Fitting a helical minibinder to the heme cleft of myoglobin

The cleft in which myoglobin normally holds heme poses a mixed chemical problem. Its lining combines hydrocarbon side chains with polar histidines, and its rim carries lysines and carboxylates. A binder must fit this uneven surface while compensating for the water it strips from polar groups.

The myoglobin target has the sequence: MGLSDGEWQLVLNAWGKVEADVAGHGQEVLIRLFTGHPETLEKFDKFKHLKTEAEMKASEDLKKHGNTVLTALGGILKKKGHHEAEVKHLAESHANKHKIPVKYLEFISDAIIHVLHAKHPSDFGADAQAAMSKALELFRNDMAAQYKVLGFHG

The starting minibinder, 94 residues long, is: QSLEELAEEFLEDFKELMKRAAKDKKVTKEDLKILYAFGLAEMYLLIYMNDDDDDGDDGGDDDGDDDKRKQKLANKAEKEMKKIYKKALKERDQ

The binder's second helix lies along the cleft, setting F38 against target A72, I76, L90, I100 and F139. Its first helix covers target H89 and S93, and its third forms salt bridges with target D45 and K64. Nothing here rests on measurement; every structure and outcome is a prediction. Each candidate is compared with the reference, the best design up to that point.

The first candidate, with L46->V and E78->R, should bind far less avidly than the starting reference. Binder L46 rests against target H98, and binder E78 pairs with target K64. Valine shortens the first side chain and arginine reverses the charge of the second. Either could be costly, but the candidate has no reliable pose to examine.

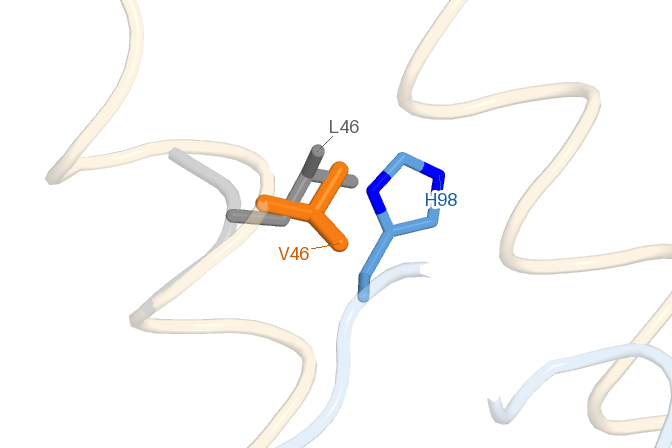
L46->V is laid onto the reference pose near target H98, with the old side chain gray, the new one orange and target residues blue. Each close-up shows one of several predicted models, with close polar atoms joined by dashes; the text counts only contacts that most of the models share.

A37->L is a large predicted regression from the reference. Binder A37 sits against target A72, and the leucine variant cannot be placed with confidence. Facing alanines let helices approach closely, so there is probably no room for three more carbons.

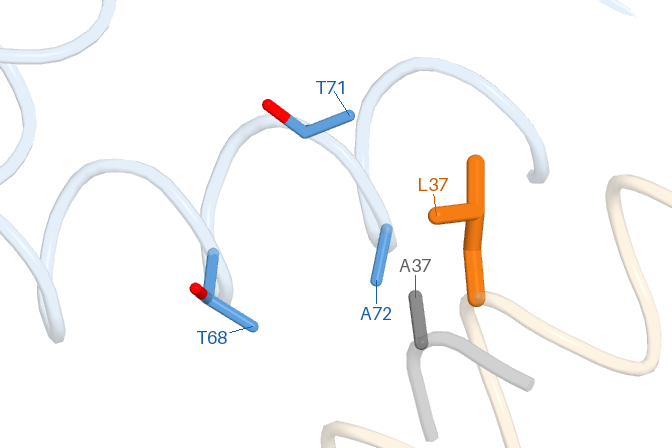
A37->L is shown with target T68, T71 and A72.

Together, R20->A and Y44->F are predicted to be favorable for binding, and this candidate becomes the reference. Binder position 20 gives up its salt bridge with target E92. At binder position 44, tyrosine leans on target H65, whereas phenylalanine also meets target F44, K46 and F47. Losing the hydroxyl plausibly lets the ring settle among nonpolar neighbors, although the two mutations' effects cannot be separated. Binder A37 also gains contact with target T71.

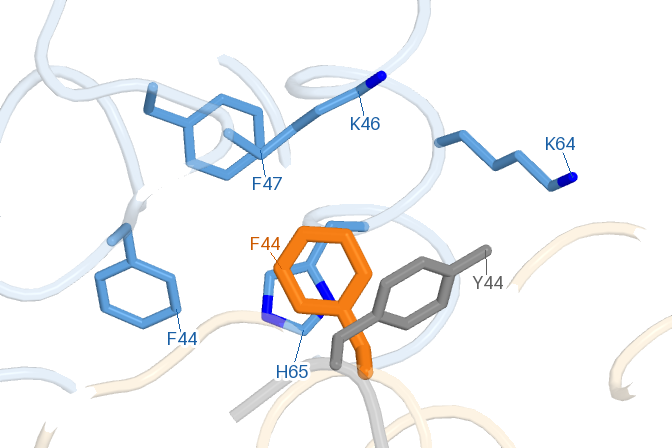
Binder Y44->F is shown among target F44, K46, F47, K64 and H65.

With F38->V and E42->I, the binder should hold myoglobin far less avidly than the reference does. Binder F38 spans target A72, I76, L90 and F139, while binder E42 lies against target L90 and I100. No dependable pose emerges for the replacements. Valine probably cannot fill the ring's space, and both new residues branch near the backbone, which can hinder their fit in a helix.

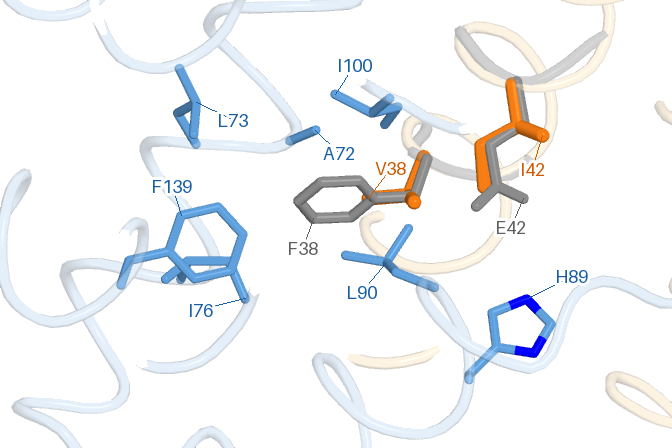
F38->V and E42->I are overlaid on the reference pose beside target A72, I76, L90, I100 and F139.

The candidate carrying L40->Y and E42->Q marks a steep computed regression. In the reference, binder L40 only grazes target T68, and binder E42 contacts target L90 and I100. One mutation adds bulk and the other removes a charge, but with the resulting pose uncertain, the contacts do not identify a cause.

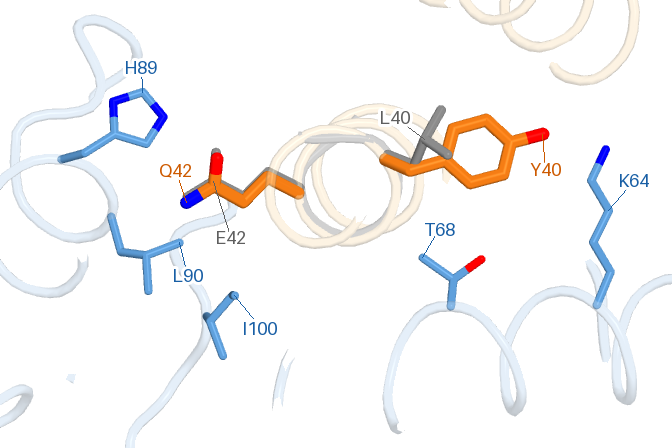
L40->Y and E42->Q are laid onto the reference pose near target T68, L90 and I100.

Combining L17->Y with E42->L is predicted to be strongly unfavorable. Binder L17 touches target H89, binder E42 touches target L90 and I100, and neither replacement can be located reliably. Leucine might seem to suit those nonpolar neighbors better than glutamate, but either it does not or the bulky tyrosine masks the benefit.

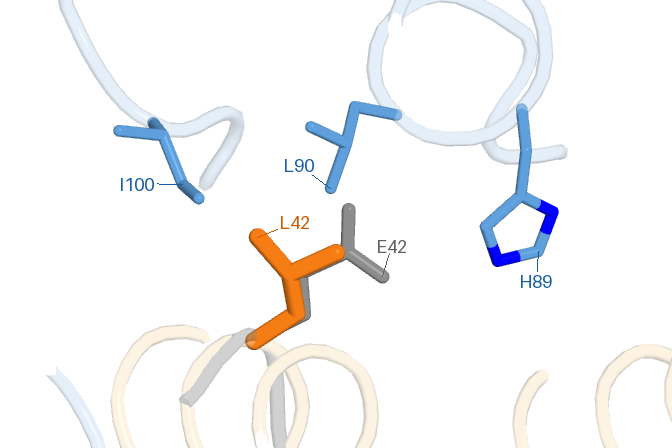
E42->L is superimposed on the reference pose with target H89, L90 and I100.

The candidate with D58->E should bind far less avidly than the reference. Binder D58 lies in a loop with no lasting target contact, and the variant yields no trustworthy pose. The contacts do not explain such an effect from one methylene group, which argues for caution in interpreting other uncertain poses.

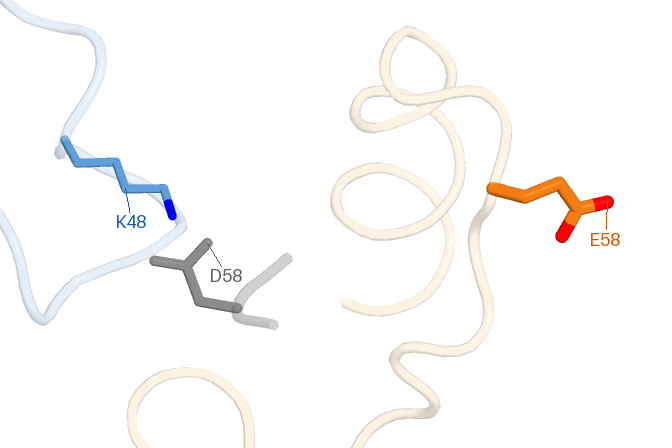
D58->E is laid onto the reference pose, with target K48 drawn.

L45->Y represents a large modelled step back from the reference. Binder L45 touches both target F44 and I100, whereas tyrosine keeps only the first. Two hydrogen bonds also disappear, one between the backbones of binder N50 and target K43, the other between binder Q71 and target K46. The rigid ring probably fits poorly and disturbs the neighboring rim.

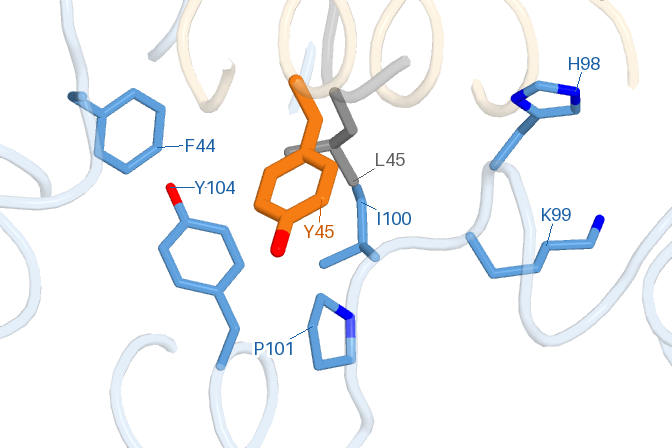
L45->Y is shown with target F44, H98, I100 and Y104.

The pair L17->Y and F38->Y is computed to be highly unfavorable for binding. The original residues meet target H89 and the pocket around target I76, L90 and F139, respectively, and the candidate has no well-defined pose. Burying a hydroxyl in that nonpolar pocket could cost hydration without supplying a hydrogen bond, though the tyrosine at binder position 17 may also be responsible.

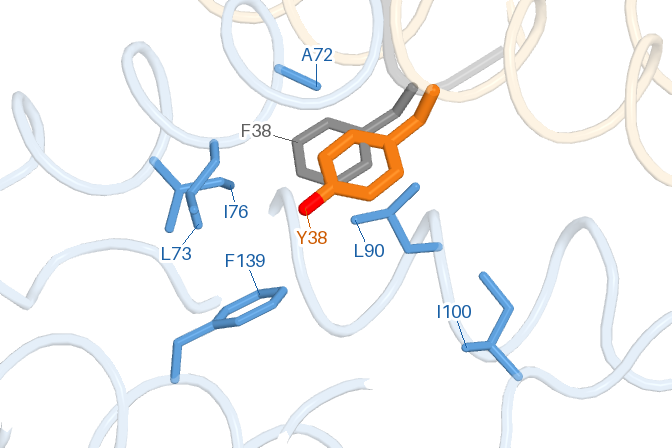
F38->Y is shown among target A72, I76, L90 and F139.

With L17->M alone, the binder should bind more avidly than the reference, and the mutation is carried forward. Where leucine touches only target H89, methionine reaches target H89, L90 and S93. Its longer, unbranched side chain appears to follow the surface of the target helix more closely.

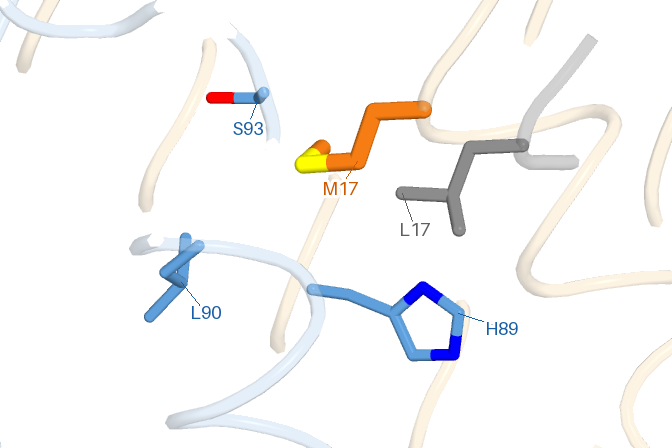
L17->M is shown beside target H89, L90 and S93.

I34->T with L45->M is a predicted improvement, and both mutations join the reference. Binder T34 retains isoleucine's contacts with target G75 and I76 but loses those with target K79 and E86. Binder M45 keeps target F44 and I100, without the contact with target Y104 that leucine makes in the preceding reference. Contacts alone do not explain the gain. Threonine may suit the charged rim, or flexible methionine may ease the fit.

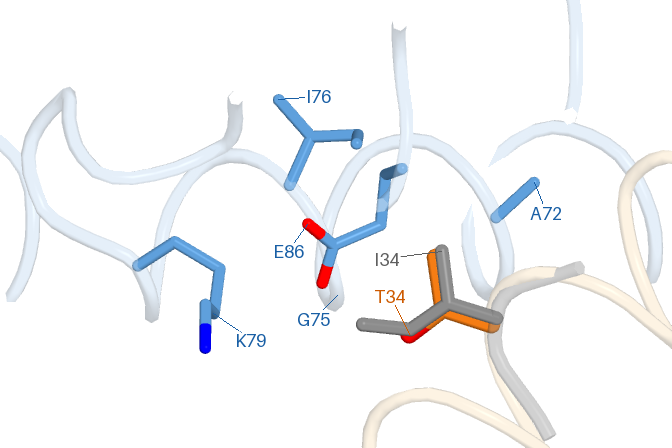
I34->T is shown with target G75, I76, K79 and E86.

K33->T together with F38->V is expected to be very unfavorable. Binder position 33 loses only a glancing touch on target T71, but valine at binder position 38 keeps just target L90, giving up target A72, I76 and F139. The binder shifts: its T34 gains target E86, while its M17 leaves target S93 and its A21 and D24 leave target H89. This suggests that the phenyl ring helps seat the whole binder, although the mutation is not tested alone.

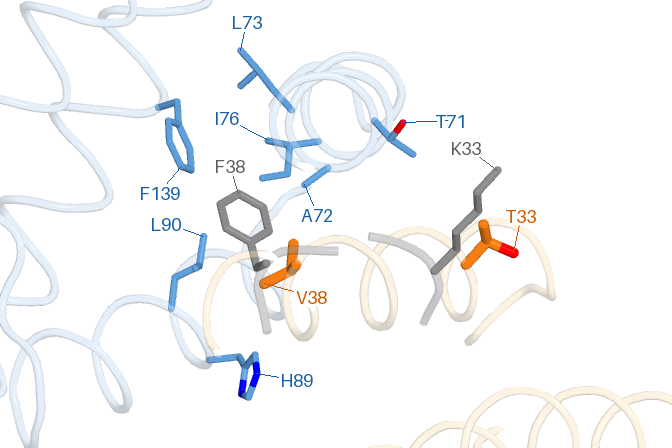
K33->T and F38->V are shown with target T71, A72, I76, L90 and F139.

A binder bearing F44->Y and M49->D should bind less avidly than the reference. The restored tyrosine leaves target F44, K46 and F47 and merely brushes target K64 and H65. Binder M49 lies against target K43, F44 and Y104, whereas aspartate scarcely reaches the lysine. Both mutations sacrifice nonpolar packing, and new contacts from binder N50 to target K43 and D45 apparently do not compensate.

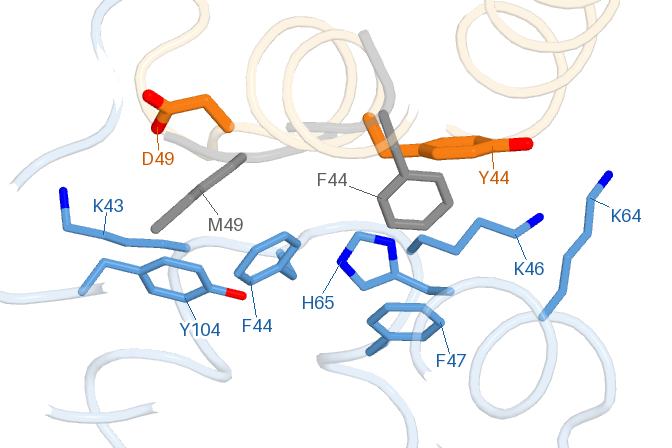
Binder F44->Y and M49->D are shown with target K43, F44, F47, H65 and Y104.

K33->I with D52->A brings essentially no predicted change, so the reference stands. Binder position 33 loses its faint contact with target T71, and binder position 52 skims target K43 before and after. Both positions seem peripheral to recognition.

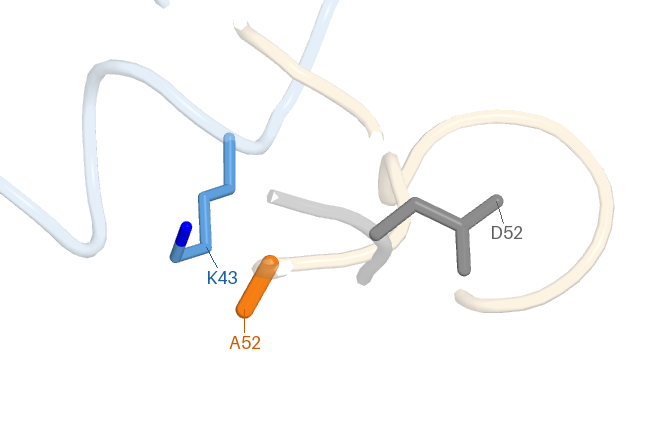
D52->A is shown near target K43.

M17->H combined with K70->R is predicted to be strongly unfavorable for binding. Histidine keeps target S93, touches target E92 and hydrogen bonds to its backbone, but abandons methionine's contacts with target H89 and L90. Arginine preserves the salt bridge to target D45, while neighboring binder Q71 loses its hydrogen bond to target K46. The new polar contact probably cannot repay these losses, though either mutation could dominate.

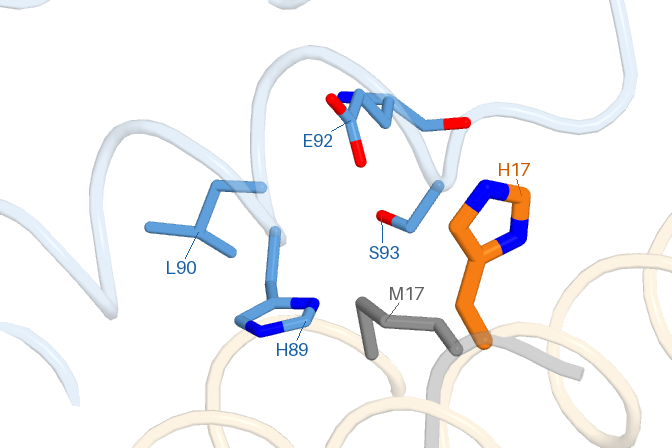
M17->H is shown beside target H89, L90, E92 and S93.

The best design carries R20->A, Y44->F, L17->M, I34->T and L45->M. It has a confidently modelled interface and is predicted to bind far better than the start. Its sequence is: QSLEELAEEFLEDFKEMMKAAAKDKKVTKEDLKTLYAFGLAEMFMLIYMNDDDDDGDDGGDDDGDDDKRKQKLANKAEKEMKKIYKKALKERDQ

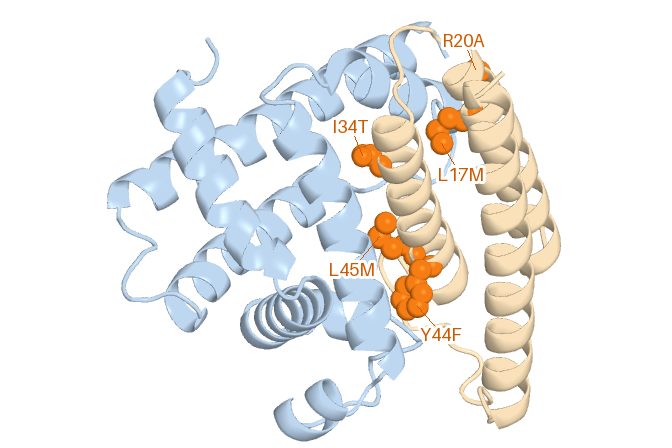
The final complex shows myoglobin in pale blue and the binder in pale orange, with side chains that differ from the start as orange spheres.

The predictions favor a binder that fills this cleft with closely fitted nonpolar side chains. Phenylalanine suits binder position 38, against target A72, I76, L90 and F139, and binder position 44, beside target F44, F47 and H65. Flexible methionines suit binder positions 17, 45 and 49, while position 37 favors a small alanine and position 34 accepts threonine. Binder E42, which hydrogen bonds to target H94 in the final model, appears worth keeping, although it is never mutated alone. Around this core, binder D31, K70 and E78 pair with target K79, D45 and K64, and binder Y48 and N50 form backbone hydrogen bonds with target D45 and K43.

On the binder, the predictions disfavor extra bulk at position 37 and tyrosine at 45. With the lesser certainty of paired mutations, they also disfavor rings at 17, a small side chain at 38, a hydroxyl on the ring at 38 or 44, and a short carboxylate at 49.